# Design review: a minibinder for an RND efflux pump membrane fusion protein

The target is an RND efflux pump membrane fusion protein barrel-sandwich domain-containing protein.

Target sequence: MTRLALVFSTLFLALAGCSDPTPSKTSEKAEPVAVTVAAITEWDYPSTRQLPGIVRPGKRAILSTRVAGTLISVTRTPGDEVATGELLATIDARNIKAAITAAREKIAAAEAAVAQARLDSDRLQRLYQEDLIARVRTERARVKLKELEAQLQAAQSELKAQRTNLSYTRLTSPFDGLVVETLVDSGSFVGPGQPLLVLEERQSMRIDVPVSGDQAASLVQGQTLSVIAGPEDDLYQAQLVSVIPALNDTGTGQRLRLAIDTETPNLSPGQVVSVVVPVAEAKVRNPGSVALPREALIRRGQLTGALVVREPDEASSGDSAVVTLRWIKTSATPASATDLIPVTQGLEVGDRVVLNPSPDLQDGQSVIVETTGADHGKG

Starting binder sequence: SLTKEILDLEFQINQVLDKDTMIYVTEDNDVYITVDGKSTERSASNLEHAVEILKEYLEKAKEEARQ

Computed backbone of the complex, before any changes:
């Protein structure tokens, strides 16, 4: 019976031995540490999964010629920045320009022939309507007109073909980028399909994430996902650009392509990152889990815990409370930029935990709870 | 080859549209369709998928030309 009462009256400042205590004199008594607390609530966030992703370089294109010819100029060198539509190289177009001139002359001749045949057809049609000629004469004129119209169309098609070849003599950039490599020099003869330049998109890295069809089904193009990278768990935001079908027809996998929102991320091509992907809400929940503010998490040695505030019994009156260190088990899937940690064991809804505890705050220590509820309930 | 097929599709698209059209496929199979200096981008999983994208584009261009 005599051992029970000492633990609950733990004012550690009892410096007066077994003589009379004088409550008006002792500043060392009852100076409990002031703490801020938060109430533990149910884990009410959608479940997430971390998937490995690989950082890829910006888009890379090998630009080649479509036509054979002598390369008059290469206007860019490695390290140059280029814009979409900017001229990069020119192939000698003199023969193609001559062919265009010849094709235009052919069209002019065909147009004149059609114009004459149309006048003849119209005249003979009027004469037939006046009963002055046989129907067969008008039919022959109409057939001739149609024949010459077909020849005009063929001449027009030839001009289109030569104009396409002319456009192929001017190599332009398909996107905003950087010239990485020049594969040919001015004055060289080049053939169709021969590589001329290598371009890389100026300021993009992207993240490729292998996924299953189930994982991809809950995602929407344009959706923002969190990316965790590096030893310090740097956070980035990335936008889902596309879901790319499997590379082969064994076909169980897809690939997410993410664009990083940060212009200058501290990432390297080939780096492995963690991408936080939401799981379909109906399939994955953490029932029975509670939400712990990150600033309430304590690591003491190799253990993870939290300080829970317990108020003394009413018979022990006073404004002070006692903290108890509780060891906890957390889920390894933090949900993003929220500062909440899912706890599966060690805490219950309604428990009050100390925020930002001093390193000196110990299990069993007396504390005074500062007002904590003022910010709750205001959105 | 698939590269030759892409070039043949590019030429056919030029004939149907009567506009300067160039097709670029990046190393990651992004398909750029540049028409009169304006580019649009489509992502493909491989070169065969890129060819199918271009075939769809050509068929749409043919339908518009018939109107």
């Amino acid at each position: 019976m005599t051992r029970l009462a000492l633990v609950f009256s733990t004012l550690f400042l009892a410096l007066a031995g077994c003589s009379d205590p004088t409550p008006s004199k002792t500043s060392e008594k009852a100076e409990p540490v002031a703490v801020t607390v938060a109430a533990i609530t149910e884990w009410d966030y959608p479940s997430t999964r971390q998937l490995p992703g690989i950082v890829r370089p910006g888009k890379r294109a090998i630009l080649s010629t479509r036509v054979a010819g002598t390369l008059i100029s290469v206007t860019r060198t490695p390290g140059d920045e280029v814009a979409t539509g900017e001229l990069l190289a020119t192939i000698d177009a003199r023969n193609i320009k001559a062919a265009i001139t010849a094709a235009r002359e052919k069209i002019a001749a065909a147009e004149a022939a059609v114009a004459q045949a149309r006048l003849d057809s119209d005249r003979l049609q009027r004469l037939y309507q006046e009963d002055l000629i046989a129907r067969v004469r008008t039919e022959r004129a109409r057939v001739k007109l149609k024949e010459l119209e077909a020849q005009l169309q063929a001449a027009q098609s030839e001009l289109k073909a030569q104009r396409t070849n002319l456009s192929y003599t001017r190599l332009t950039s398909p996107f905003d980028g950087l010239v990485v490599e020049t594969l040919v020099d001015s004055g060289s003869f080049v053939g169709p399909g021969q590589p001329l330049l290598v371009l890389e998109e100026r300021q993009s890295m992207r993240i490729d994430v292998p996924v299953s069809g189930d994982q991809a089904a809950s995602l929407v193009q344009g959706q923002t996902l969190s990316v965790i990278a590096g030893p310090e768990d740097d956070l980035y935001q990335a936008q889902l650009v596309s879901v790319i079908p499997a590379l082969n027809d064994t076909g169980t996998g897809q690939r997410l392509r993410l664009a990083i929102d940060t212009e200058t991320p501290n990432l390297s091509p080939g780096q492995v990152v963690s991408v936080v992907v939401p799981v379909a809400e109906a399939k994955v929940r953490n029932p029975g889990s509670v939400a712990l503010p990150r600033e309430a998490l304590i690591r003491r040695g190799q253990l993870t815990g939290a300080l829970v505030v317990r108020e003394p019994d009413e018979a022990s009156s006073g404004d002070s409370a006692v903290v108890t260190l509780r060891w906890i088990k957390t889920s390894a899937t933090p949900a993003s930029a929220t500062d909440l940690i899912p706890v599966t064991q060690g805490l219950e809804v309604g428990d009050r935990v100390v925020l930002n505890p001093s390193p000196d705050l110990q299990d069993g220590q007396s504390v005074i709870v500062e007002t904590t509820g003022a910010d709750h309930g205001k959105g | 080859s698939l590269t030759k097929e892409i070039l043949d599709l590019e030429f056919q698209i030029n004939q149907v549209l009567d506009k300067d059209t160039m097709i670029y496929v990046t190393e990651d199979n992004d398909v750029y369709i540049t028409v009169d200096g304006k580019s649009t981008e489509r992502s493909a999983s491989n070169l065969e998928h890129a060819v199918e994208i271009l075939k769809e584009y050509l068929e749409k261009a043919k339908e518009e030309a018939r109107q």

Every structure described here is a computed model of binder and target, and every outcome is a prediction drawn from those models rather than a measurement.

## The first helix and first strand

The first variant carries L7Y in the binder's first helix, and predicted affinity rises. Leucine and tyrosine both lie against target R66, while binder S45 loses contact with target P245. The aromatic ring plausibly offers the arginine a broader surface. This variant becomes the template, the design on which further replacements are made.

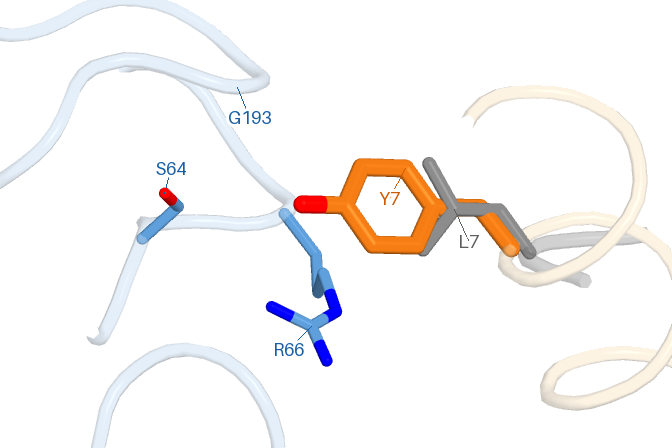
L7Y is shown with target S64, R66 and G193, with the old side chain in gray, the new one in orange and target residues in blue. Dashes in these pictures mark polar contacts in a single prediction; the text counts only contacts that most of the models share.

With T26D, in the binder's first strand, predicted affinity falls sharply. Threonine rests against target K59 and R60, but the aspartate variant cannot be placed reliably on the target. Basic neighbors might seem to invite an acid, yet the site may depend on threonine's branched, strand-favoring shape. The template keeps T26.

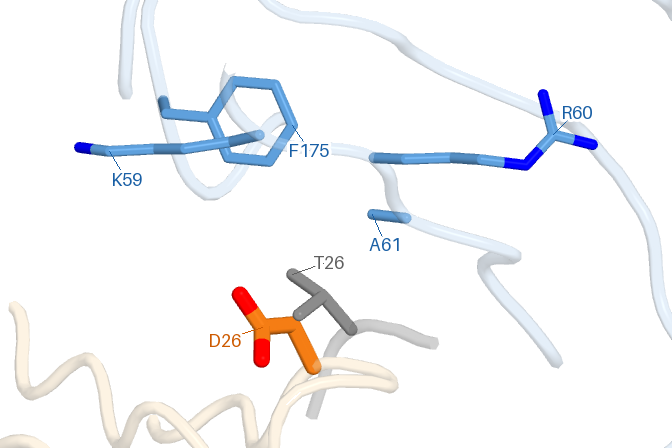
T26D is shown with target K59, R60, A61 and F175.

Q15E, in the first helix, comes out far behind in the prediction. Glutamine touches target K160 and hydrogen bonds to T164 and the backbone of A161. Glutamate still reaches all three, with a backbone hydrogen bond to K160 and none to A161, while binder Y32 loses its bond to target K59. These modest shifts do not explain so large a drop, though partly burying a charge may be costly.

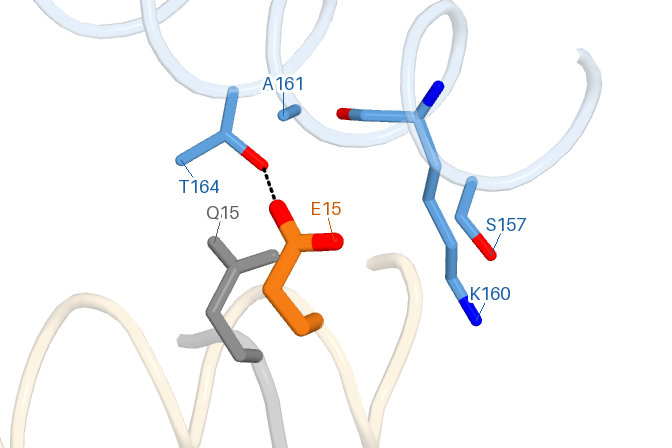
Q15E appears beside target S157, K160, A161 and T164.

## The third strand and second helix

S43Q, in the third strand, leaves predicted affinity about the same. Serine's hydrogen bond to target S242 gives way to one between glutamine and target R257. This looks like an even exchange of polar contacts, and the template retains serine.

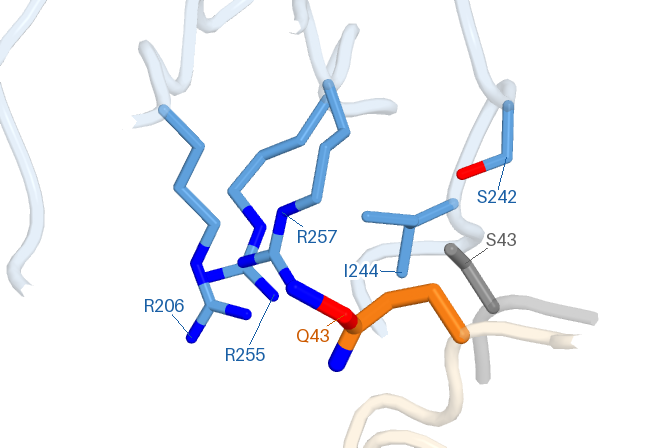
S43Q is drawn with target R206, S242, I244, R255 and R257.

Predicted affinity is much lower with H49D, in the second helix. Neither side chain contacts the target consistently here, but there are losses elsewhere: binder D20 leaves target S167, binder M22 leaves target R66, and binder E27 loses its backbone hydrogen bond with target R60. The aspartate may act indirectly, by disturbing the helix or shifting how the binder sits.

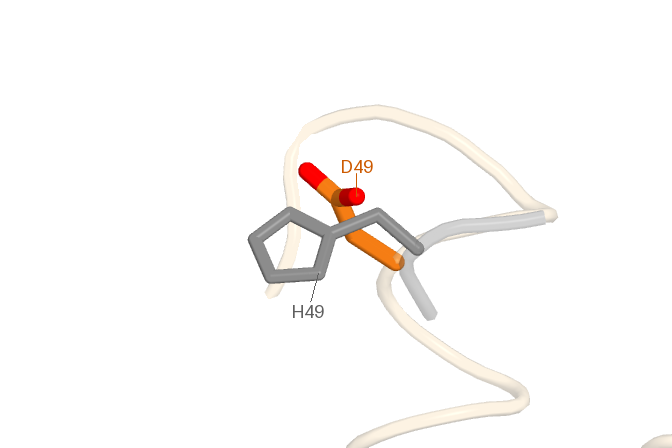
H49D is shown with the old binder laid onto the new pose and no target residue near enough to draw.

## The face of the first helix

E10D sends predicted affinity steeply down. Like glutamate, aspartate forms a salt bridge with target R66 and a hydrogen bond to target Y168, but it no longer packs against that tyrosine. Binder Q15 also loses its bonds to target A161 and T164, and binder D18 parts from target K160. One reading is that the shorter acid keeps its partners only by pulling the helix out of place.

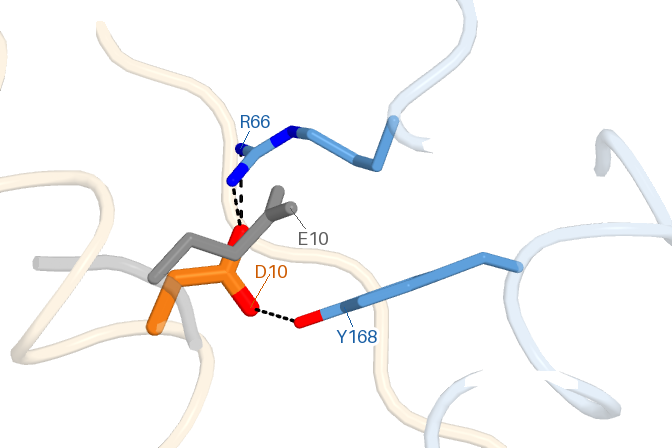
E10D is shown with target R66 and Y168.

The N14S variant comes out behind in the prediction. Asparagine lies against target T164, whereas serine hydrogen bonds to it. Binder D28 gains a backbone bond to target R257, but binder Q15 loses its bond to target A161 and binder D30 its packing with target K59. The new bonds apparently do not repay the lost contacts.

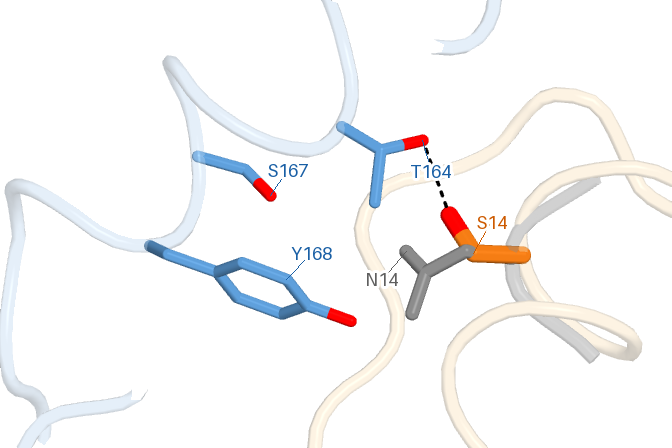
N14S appears with target T164, S167 and Y168.

For F11L, predicted affinity is far lower. Phenylalanine covers A161 and T164 on a target helix, while leucine meets target Y168 instead. Binder Q15 loses its bonds to target A161 and T164, and binder D30 again leaves target K59. The flat ring seems to help seat one helix against the other. The template still carries only L7Y.

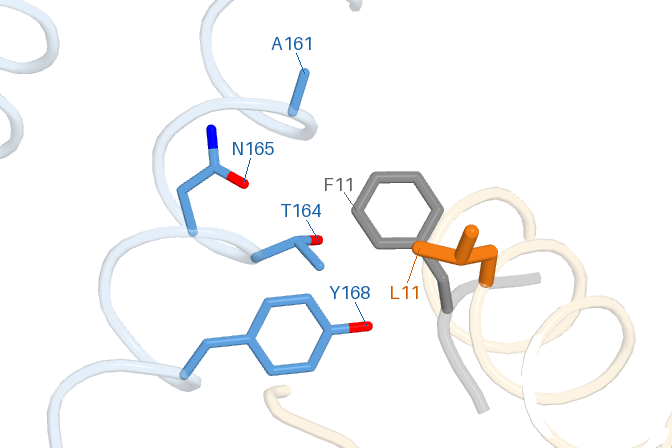
F11L is drawn with target A161, T164, N165 and Y168.

## The sheet and the helix beside it

Y32L, in the second strand, comes out ahead in the prediction. Tyrosine packs against target K59, P174 and F175 and hydrogen bonds to the lysine. Leucine keeps the packing without that bond, and binder D28 gains a backbone hydrogen bond to target R257. This suggests that the patch mainly needs nonpolar cover, which a compact side chain can supply. Y32L joins the template.

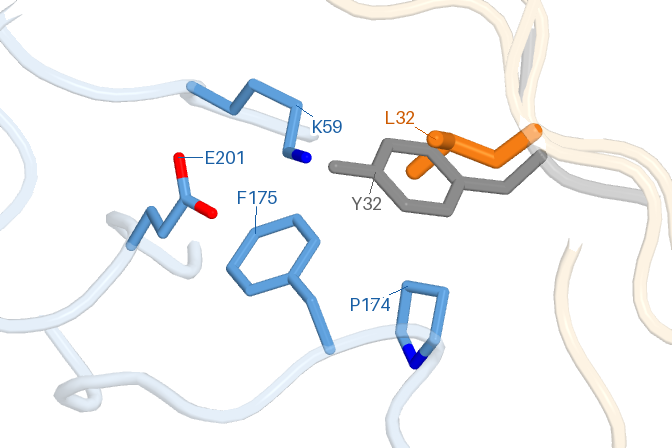
Y32L is shown with target K59, P174, F175 and E201.

Predicted affinity holds about level with Q15M. Glutamine's hydrogen bonds to target K160, A161 and T164 disappear, and methionine lies along target S157, K160 and A161. Flexible nonpolar packing appears to compensate for the polar bonds. The template stays as it is.

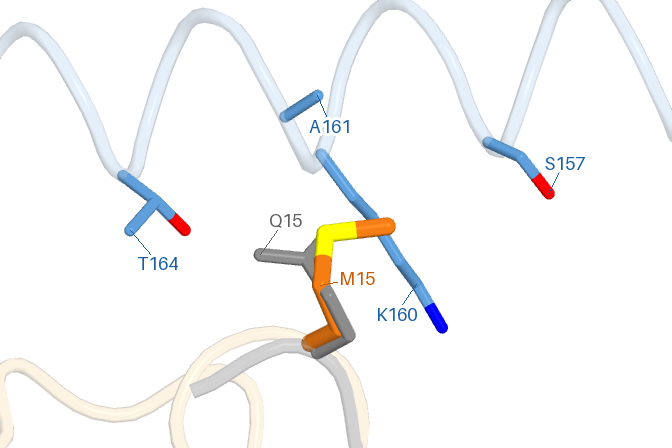
Q15M appears beside target S157, K160, A161 and T164.

N14L/I23E/Y24F, spanning the first helix and first strand, falls far behind in the prediction, and its modeled complex is too uncertain to interpret. In the template, binder N14 touches target T164, and binder I23 makes a backbone hydrogen bond to target R66. Binder Y24 rests on target L63 and P174 and bonds to the backbone of T172. Phenylalanine lacks the hydroxyl for that bond, and glutamate puts a charge at a hydrophobic position, but no single replacement can be blamed.

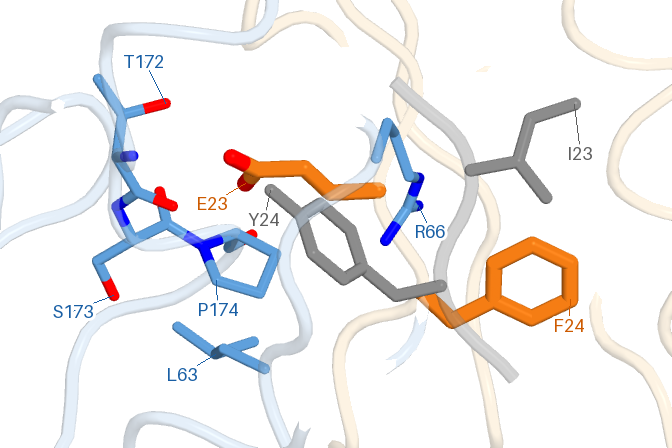
Y24F and I23E are shown with target L63, R66, T172, S173 and P174, with the variant laid onto the earlier design's pose.

I23M, on its own, lowers predicted affinity greatly. Both residues make the same backbone hydrogen bond to target R66, so the contacts offer no explanation. Isoleucine's beta-branched side chain may support the strand or the binder's core in a way that methionine cannot.

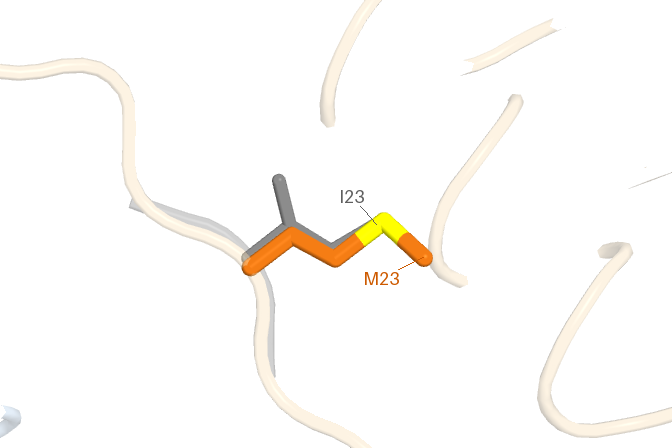
I23M is shown with no target residue close enough to draw.

F11L returns, now on the template containing L32, and predicted affinity falls. Here phenylalanine spans target A161, T164 and Y168, of which leucine retains only Y168. Binder Y24 also loses its bond to the target T172 backbone. The penalty is milder than before, but it again points to poorer coverage of the target helix.

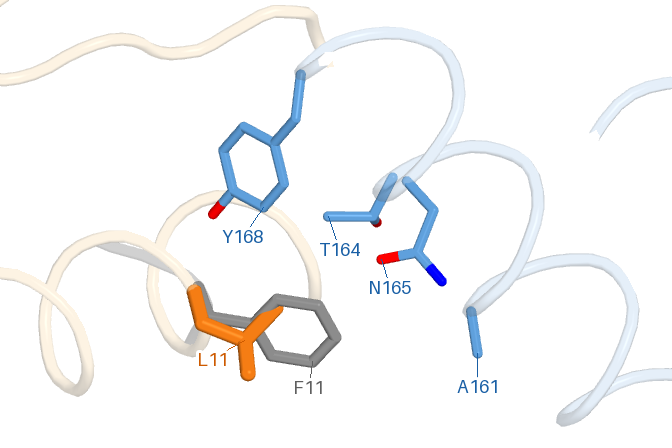
F11L appears with target A161, T164, N165 and Y168.

## The loops and the first helix

Predicted affinity is higher with Q15M/D20P/S45A, which alters the first helix and two loops. Methionine again trades hydrogen bonds for packing along target S157, K160 and A161. Binder D20 rested on target S167, which proline only grazes. Binder S45 bonded to the target P245 backbone and touched L247, whereas alanine merely brushes target I244, P245, L247 and R255.

Elsewhere, binder N14 gains a hydrogen bond to target Y168, and binder D18 a salt bridge with target R163. Binder Y24 loses its bond to target T172, and binder E41 its packing against target K59. Since Q15M alone was neutral, the gain probably involves one or both loop replacements, perhaps through stiffening by proline, but their effects are not separated. All three enter the template.

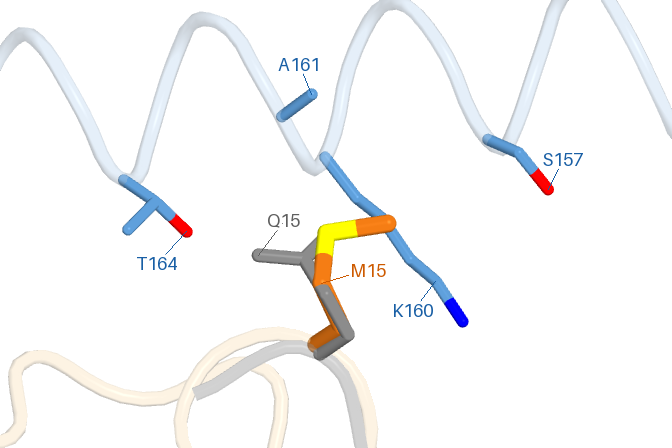
Q15M is drawn with target S157, K160, A161 and T164.

With E27R/D28P/S43A, in the loop after the first strand and in the third strand, predicted affinity falls a long way. Arginine keeps binder E27's backbone bond with target R60 but loses the salt bridge and packing. Proline keeps a backbone bond to target R257 and packs against it, but gives up binder D28's salt bridges with target R56 and R206. Alanine loses serine's bond to target S242 and its contact with I244.

Binder E41 gains a salt bridge with target R206, while binder T26 and D30 slip off target K59 and binder L32 off target F175. Stripping acids from a loop that faces several arginines is a likely cause, although no replacement is tested alone.

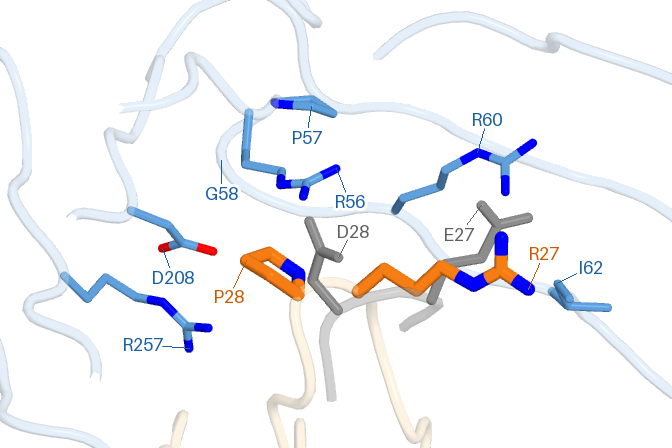
D28P and E27R are shown with target residues including R56, R60, D208 and R257.

F11A comes out behind the template in the prediction. The ring's contacts with target A161, T164 and Y168 vanish, and alanine makes no lasting contact of its own, although binder E41 regains its packing against target K59. As with leucine, a smaller side chain seems unable to cover this surface. F11 stays.

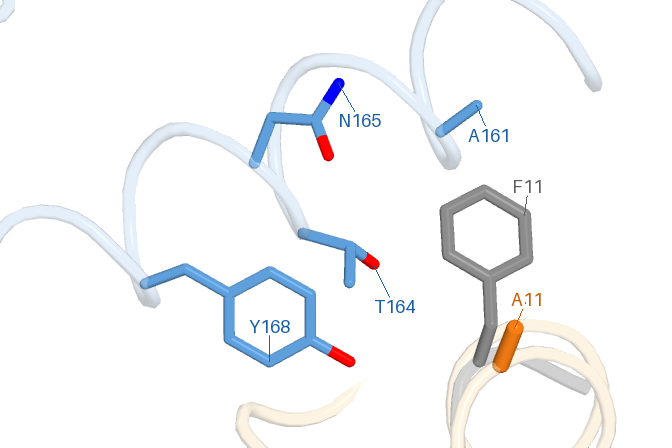
F11A appears beside target A161, T164, N165 and Y168.

## The whole interface

The best design carries L7Y/Q15M/D20P/Y32L/S45A. Its predicted affinity is far higher than that of the starting binder, and its interface is modeled with confidence.

Final binder sequence: SLTKEIYDLEFQINMVLDKPTMIYVTEDNDVLITVDGKSTERSAANLEHAVEILKEYLEKAKEEARQ

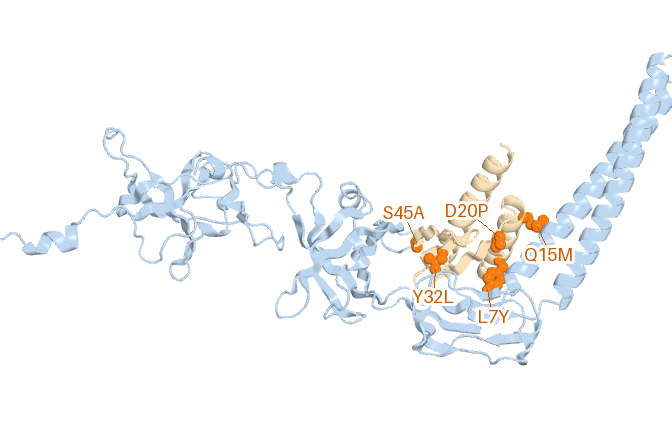
The final complex is shown with the target in pale blue, the binder in pale orange and the side chains that differ from the start as orange spheres.

On the binder's first helix, the predictions favor aromatic rings at position 7, against target R66 and G193, and at 11, across target A161, T164 and Y168. They prefer glutamate's reach at 10, for target R66 and Y168, and asparagine over serine at 14. Position 15 accepts glutamine or methionine.

In the binder's sheet, they favor threonine at 26, isoleucine at 23, and leucine at 32 against target P174 and F175. The best design also keeps acids at 27, 28 and 30, paired with target R56, R60, R206 and R257. Binder position 43 tolerates serine or glutamine, while P20 and A45 are supported only in combination with M15.

The predictions argue against smaller side chains at binder positions 10, 11 and 14, new acids at 15, 26 and 49, and methionine at 23. They also disfavor the combined replacement that removes the acids at 27 and 28, opposite the target's arginine-rich patch.